Target, the UPF0102 protein MFFC18_22290 from Planctomycetota (possibly one domain of it): MPLGRRGERAAERFLLKQGYWIVERSFGEKVGEIDLIVSDGWTVVFVEVKTRTSDVAGDPAEAVDLKKQRHITQTARLFATKNRLENTSLRFDVVGILWPDLSRPPHIYHYVDAFEATGDFQMF

Starting binder, a 68-residue minibinder: SLLDEVVELVKKNFAKMVERHTKKIEALKKQGEAGKAEIEHVKGLIDRFAKYFERSLDDVYELFGDDE

The site ran from a target helix bearing Arg13, Leu16 and Lys17, through the loop at Gly19, onto strands carrying Trp21, Val23, Arg25 and Val44. It also took in the target's loop around Gly41 and Trp42 and the stretch from Asn83 to Thr88. The binder lay against this surface with two helices.

Nothing was assayed; all structures and effects on binding were predicted by a model. Each mutant was made from, and compared with, the best design up to that point, called the working design. Residues below belong to the binder unless marked as the target's.

Glu38Tyr + Phe64Tyr was a predicted impairment to binding, and a large one. Glu38, on helix 2, had only grazed target Asn87, while Phe64, further along that helix, had rested on target Arg13, Leu16 and Lys17. The mutant could not be placed on the target with confidence. An added hydroxyl may have suited that patch of leucine and side-chain stems poorly, but the two mutations were not separated.

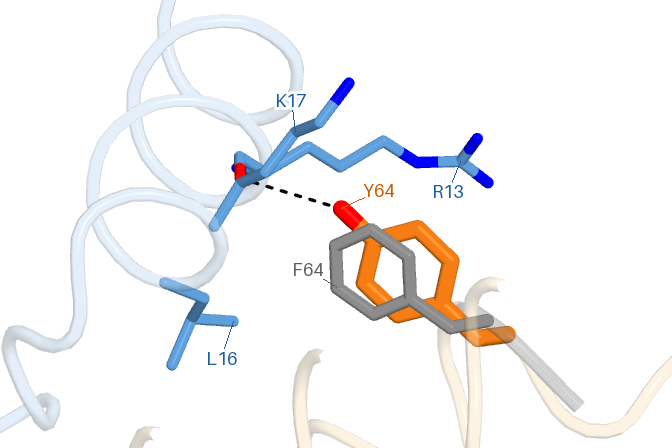
Phe64Tyr beside target Arg13, Leu16 and Lys17, with the old side chain in gray, the new one in orange and target residues in blue. In every panel, a dashed line is a polar contact in that particular model; only those that persist from model to model count as bonds in the text.

Predicted binding after Leu9Phe was, tentatively, unchanged. On helix 1, the phenylalanine lay against target Gln18 and Gly19 just as the leucine had, and neighboring Val10 picked up a contact with target Trp21. The larger ring apparently found little more to bury along this loop. Leu9 was kept.

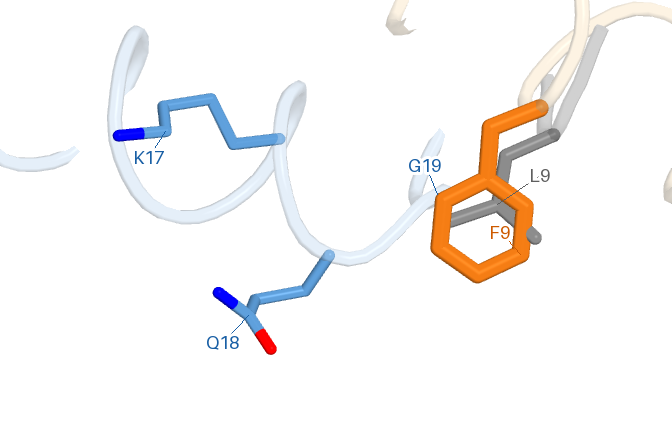
Leu9Phe with target Lys17, Gln18 and Gly19.

The Phe14Lys + Leu45Lys mutant was predicted to bind far more strongly than the working design. Leu45, on helix 2, had barely reached target Arg84, Leu85 and Thr88. Lys45 hydrogen-bonded to the backbone of target Glu86 and Asn87, and to target Thr88. A long side chain ending in an amine is well suited to a loop with exposed oxygens.

On helix 1, Lys14 lay against target Trp21 as Phe14 had. Val10 gained packing and a backbone hydrogen bond with that tryptophan, and His21 came to rest on target Trp42. The bonds from Lys45 offered an attractive explanation, although neither lysine was tried alone. Both were carried into the new working design.

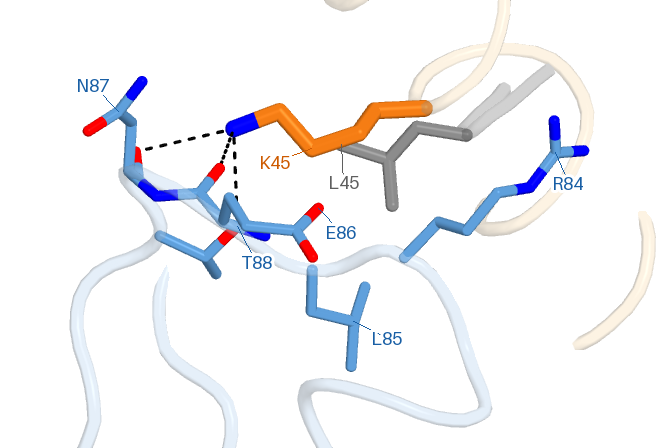
Leu45Lys with the target loop from Arg84 to Thr88.

Tyr52Ala was predicted to impair binding severely. Tyr52, on helix 2, had covered target Val23, and with alanine in its place no reliable bound arrangement emerged. A methyl group presumably left bare the hydrophobic strand surface that the ring had shielded. The tyrosine stayed.

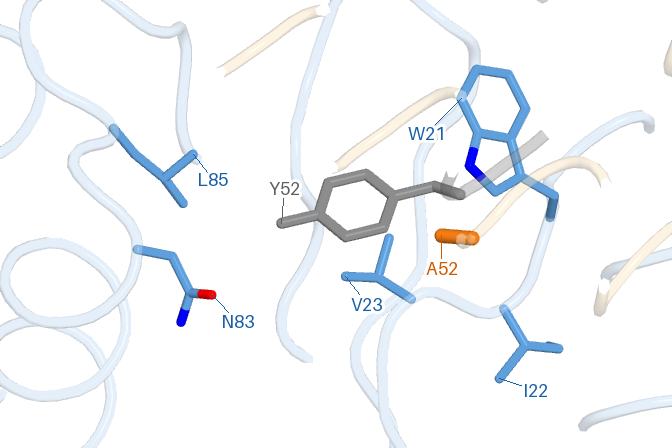
Tyr52Ala with target Trp21, Ile22, Val23, Asn83 and Leu85.

When Val6Tyr + Phe49Tyr was introduced, predicted binding declined sharply. Val6, on helix 1, had touched target Lys17, and Phe49, on helix 2, had sat on target Trp21 and Val44. The mutant's position on the target was too uncertain to interpret. Extra bulk at position 6 or a hydroxyl in the nonpolar surroundings of position 49 could each have been responsible, and neither was retained.

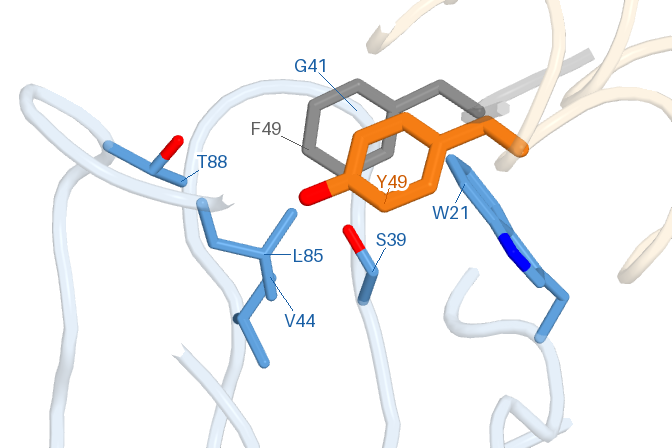
Phe49Tyr with target Trp21, Gly41, Val44 and Leu85.

Val10Thr + Arg48His was a major setback for modelled binding. Val10 had packed against target Gly19 and Trp21 and made a backbone hydrogen bond with the latter. Arg48, on helix 2, had bonded to the backbone of target Asn83 and Arg84, despite the nearby positive charge of that arginine. No dependable model of the complex resulted. Threonine is more polar than valine and histidine lacks arginine's reach, so either could have done the damage.

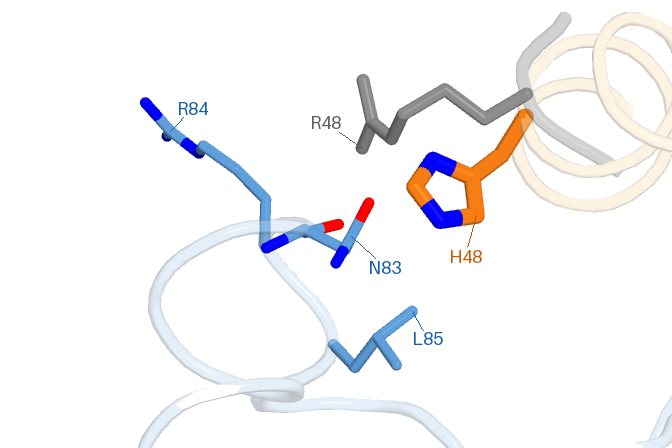
Arg48His with target Asn83, Arg84 and Leu85.

Modelled binding after Tyr52Ile was greatly reduced. Isoleucine kept the contact with target Val23 and added one with target Trp21, but elsewhere Lys24 lost its hydrogen bond to the backbone of target Asn87. Taken with the alanine mutant, this suggested that hydrophobic contact alone was not enough at position 52, and that tyrosine's length, flat ring or hydroxyl mattered. The mutation was dropped.

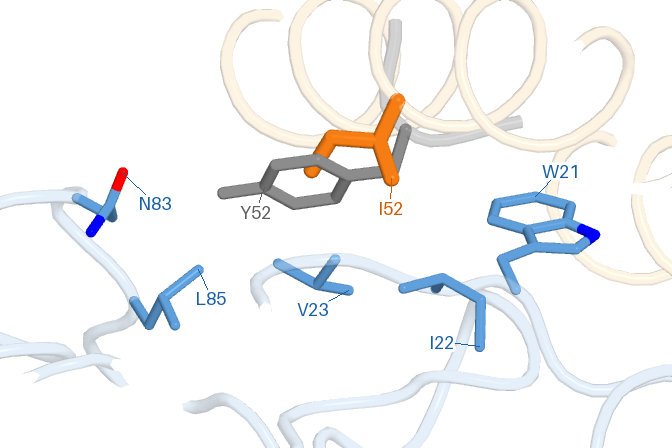
Tyr52Ile with target Trp21, Val23, Asn83 and Leu85.

The Phe53Val mutant was expected to bind much less strongly than the working design. Valine, on helix 2, still touched target Trp21, as the phenylalanine had. Over on helix 1, however, Val10 lost its packing against target Gly19 and Trp21 along with its backbone hydrogen bond. The ring of Phe53 may therefore have helped hold the two helices in position around the tryptophan, and it was kept.

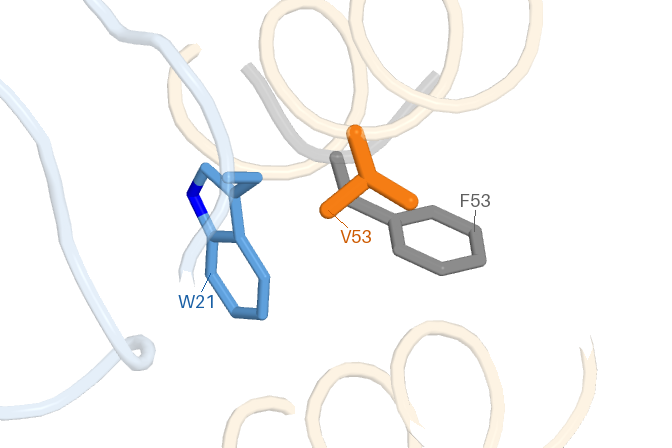
Phe53Val with target Trp21.

Leu9Ala was predicted to improve binding. By this stage Leu9 only brushed target Lys17, Gln18 and Gly19, and alanine did the same. The differences lay elsewhere: Val6 gained packing against target Leu16, Lys45 against target Leu85 and Leu63 against target Arg13, while His41 lost its contact with target Arg84. Since phenylalanine had brought no benefit either, bulk seemed unnecessary here, and a small, helix-favoring residue may have let the binder settle differently. This mutant became the working design.

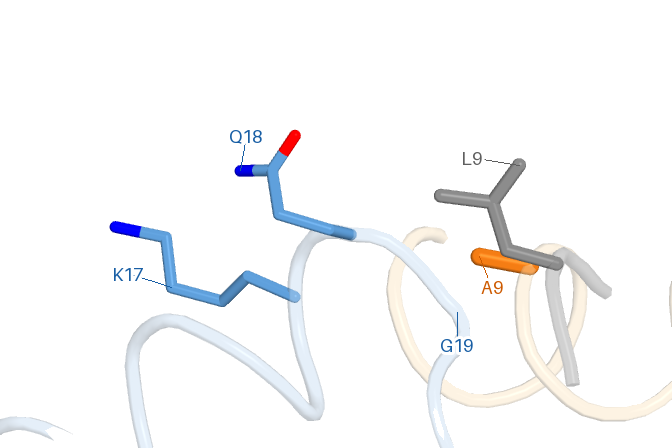
Leu9Ala with target Lys17, Gln18 and Gly19.

With Lys45His + Tyr52Asn introduced, computed binding fell steeply. Lys45 had lain along target Leu85 and hydrogen-bonded to target Glu86, Asn87 and Thr88, while Tyr52 had covered target Val23. The mutant had no convincing bound position. Histidine was probably too short for the same loop bonds, but replacing Tyr52 alone had already been very costly, so the effect of His45 remained unknown.

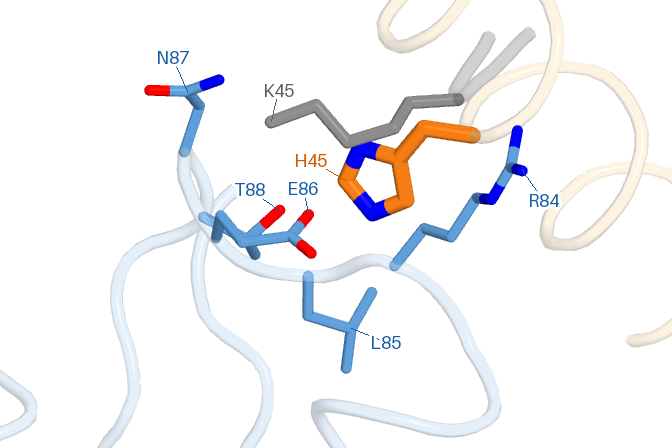
Lys45His with target Arg84, Leu85, Glu86, Asn87 and Thr88.

Ala9Gly + Glu38Ser was a large predicted impairment. Glycine retained only a faint contact with target Gly19, where alanine had also brushed target Lys17 and Gln18. Glu38 had been hydrogen-bonded to target Asn87, but serine made no lasting contact. Packing was also lost between Lys45 and target Leu85, Phe49 and target Gly41, and Leu63 and target Arg13. Glycine may have loosened helix 1, or the missing bond may have mattered; the pair was rejected without distinguishing the two.

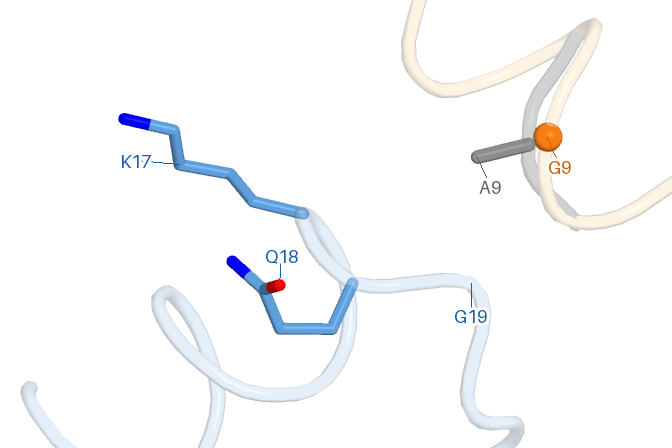
Ala9Gly with target Lys17, Gln18 and Gly19.

After Asn13Ile, predicted binding was heavily reduced. Asn13, on helix 1, had hydrogen-bonded to the backbone of target Gly19 while resting against target Trp21 and Asp40. Isoleucine preserved the packing but could not make the bond, and Lys45 lost contact with target Leu85. A polar group able to satisfy the loop backbone appeared to be worth more here than added hydrophobic surface, so Asn13 stayed.

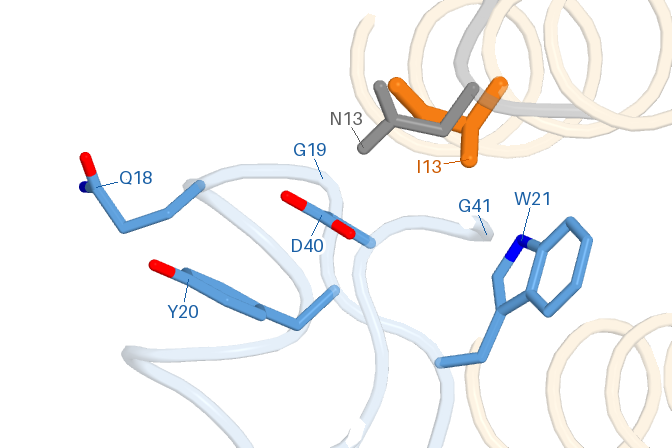
Asn13Ile with target Gly19, Trp21 and Asp40.

The Asn13Thr + Phe53Leu mutant was predicted to bind far less strongly than the working design. Threonine kept the hydrogen bond to target Gly19 and the packing against target Trp21 and Asp40, and leucine still touched target Trp21 as Phe53 had. The contacts therefore did not explain the loss. It was consistent with a need for the ring at position 53, though threonine, which is less comfortable in a helix, could also have contributed.

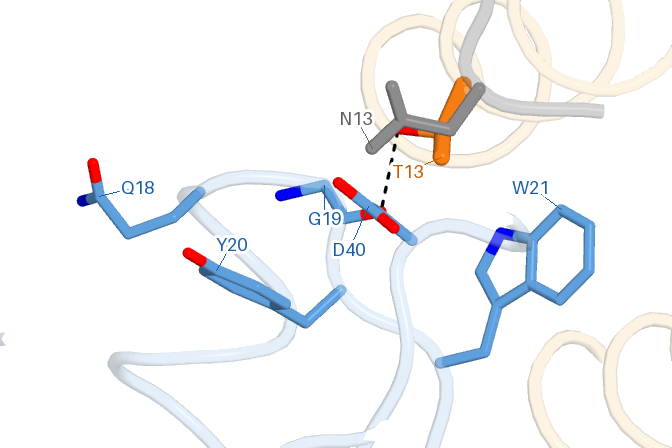
Asn13Thr with target Gly19, Trp21 and Asp40.

Asp67Ile was expected to make no real difference to binding. Asp67, in the tail beyond helix 2, had formed a salt bridge with target Arg13, which isoleucine merely grazed. An ion pair at a flexible, exposed end often contributes little because water competes for both charges, and that may have applied here. The working design kept Asp67.

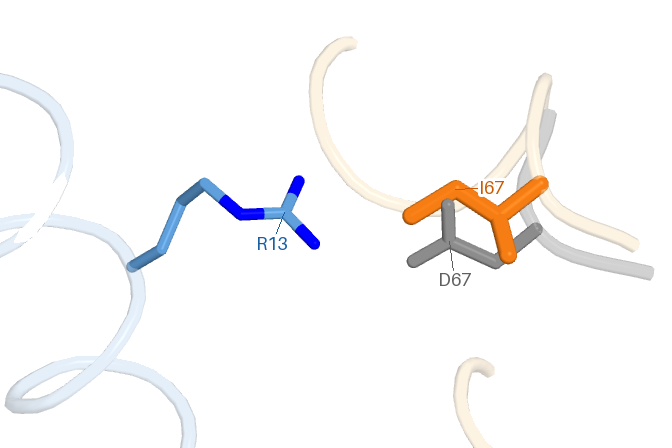
Asp67Ile with target Arg13.

When His21Lys was introduced, modelled binding dropped a long way. His21, on helix 1, had packed against target Trp42. Lysine gave up that contact and instead hydrogen-bonded to the backbone of target Gly41. The new bond was apparently a poor exchange for a flat ring against the tryptophan, and the histidine remained.

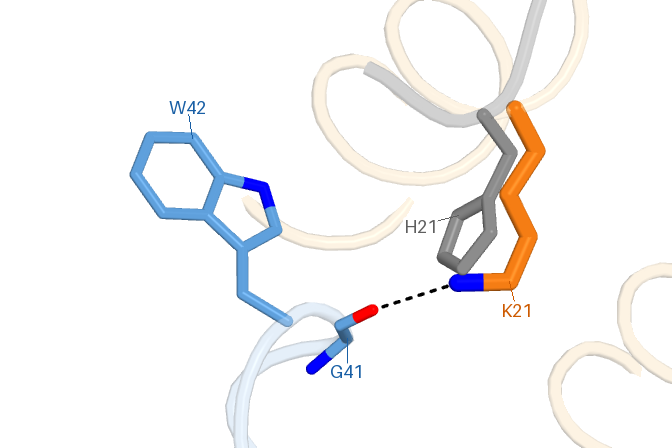
His21Lys with target Gly41 and Trp42.

Val6Lys + Phe49Leu was a severe loss for predicted binding. Val6 had packed against target Leu16 and Lys17, and Phe49 against target Trp21, Gly41 and Val44. The mutant could not be positioned reliably. Lys6 would have brought a positive charge close to target Lys17, and Leu49 would have covered less of the hydrophobic patch. Because these two positions were again changed together, neither could be blamed individually.

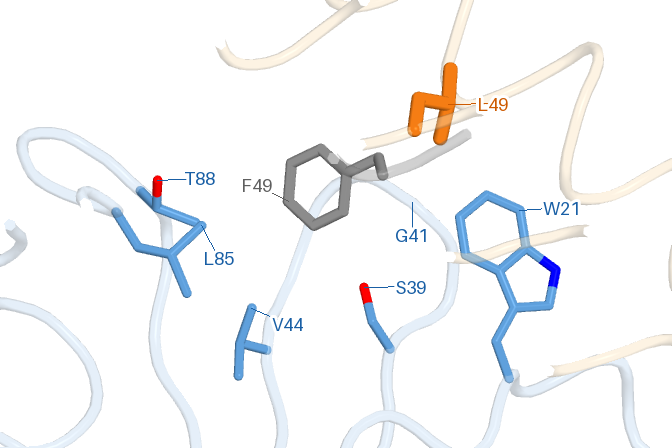
Phe49Leu, with the mutant laid onto the earlier design's pose, beside target Trp21, Gly41, Val44 and Leu85.

Computed binding after Lys14Trp was much reduced. Lys14 had by now only skimmed target Trp21, whereas the new tryptophan packed against it. Meanwhile Lys45 lost its contact with target Leu85. The bulky ring may have shifted the binder at the expense of other contacts, which would fit the earlier gain when Phe14 was replaced as part of a pair. Lys14 was retained.

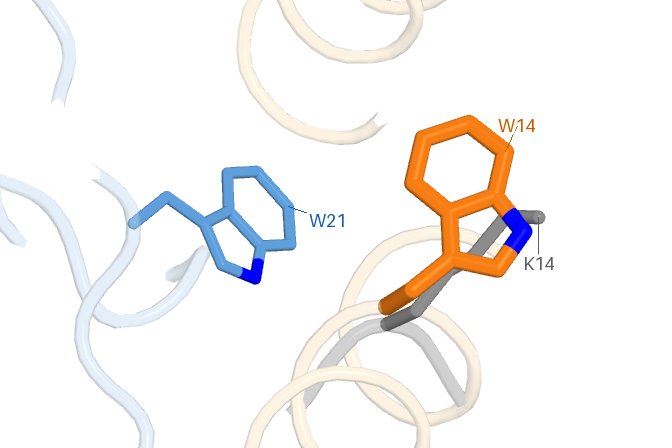
Lys14Trp with target Trp21.

The Leu63Met + Phe64Leu mutant was expected to bind far more weakly than the working design. Near the end of helix 2, Leu63 had packed against target Arg13 and made a backbone hydrogen bond with it. Methionine touched target Arg13 and Leu16 but lacked that bond. Leu64 held no steady contact, where Phe64 had spanned target Arg13, Leu16 and Lys17. Losing the ring's coverage was a plausible cause, though it was not isolated, and both mutations were discarded.

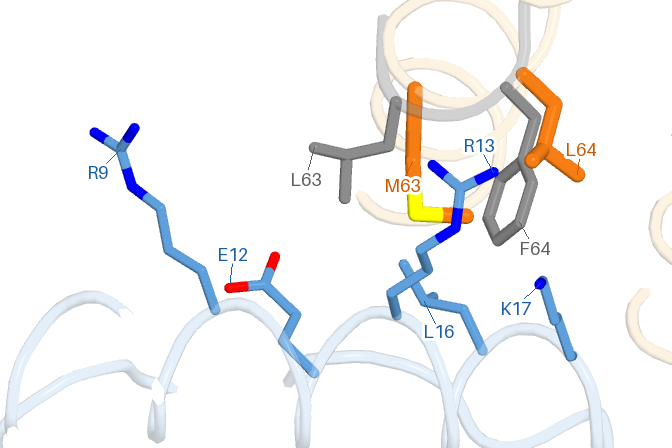
Leu63Met + Phe64Leu with target Arg9, Glu12, Arg13, Leu16 and Lys17.

The best design overall carried Leu9Ala + Phe14Lys + Leu45Lys. It had a confidently modelled interface and was predicted to bind far better than the starting binder.

Final binder: SLLDEVVEAVKKNKAKMVERHTKKIEALKKQGEAGKAEIEHVKGKIDRFAKYFERSLDDVYELFGDDE

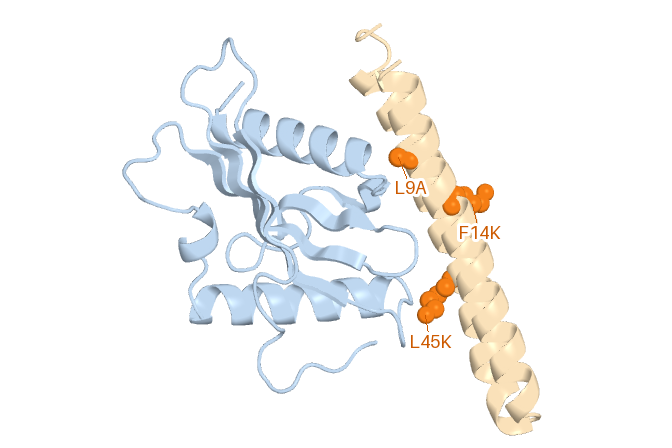
The whole final complex, with the target in pale blue, the binder in pale orange and the side chains that differ from the start as orange spheres.

The predictions favored a binder that surrounded the target's hydrophobic strand surface with well-fitted rings. The clearest cases were Tyr52 on target Val23, Phe53 on target Trp21 and, off to one side, His21 on target Trp42, each of which was costly to replace alone. Phe49 on target Trp21 and Val44, Phe64 on the target helix, and the small hydrophobic Val6 and Val10 also seemed worth keeping, although they were changed only in pairs.

At the target's loops, the predictions favored polar side chains that could reach the backbone: Asn13 at target Gly19, Lys45 along target Glu86 to Thr88, and Arg48 at target Asn83 and Arg84. The evidence for the last two also came only from paired mutations. Alanine did best among the residues tried at position 9, and lysine was preferred to tryptophan at position 14. The salt bridge from Asp67 appeared dispensable.

The changes to avoid, on these predictions, were shrinking the central aromatics, adding a bulky ring at position 14, removing the hydrogen-bonding group at position 13 and, less certainly, putting glycine at position 9. A new contact was no guarantee of a gain, since several mutants acquired one and still fared much worse in the model.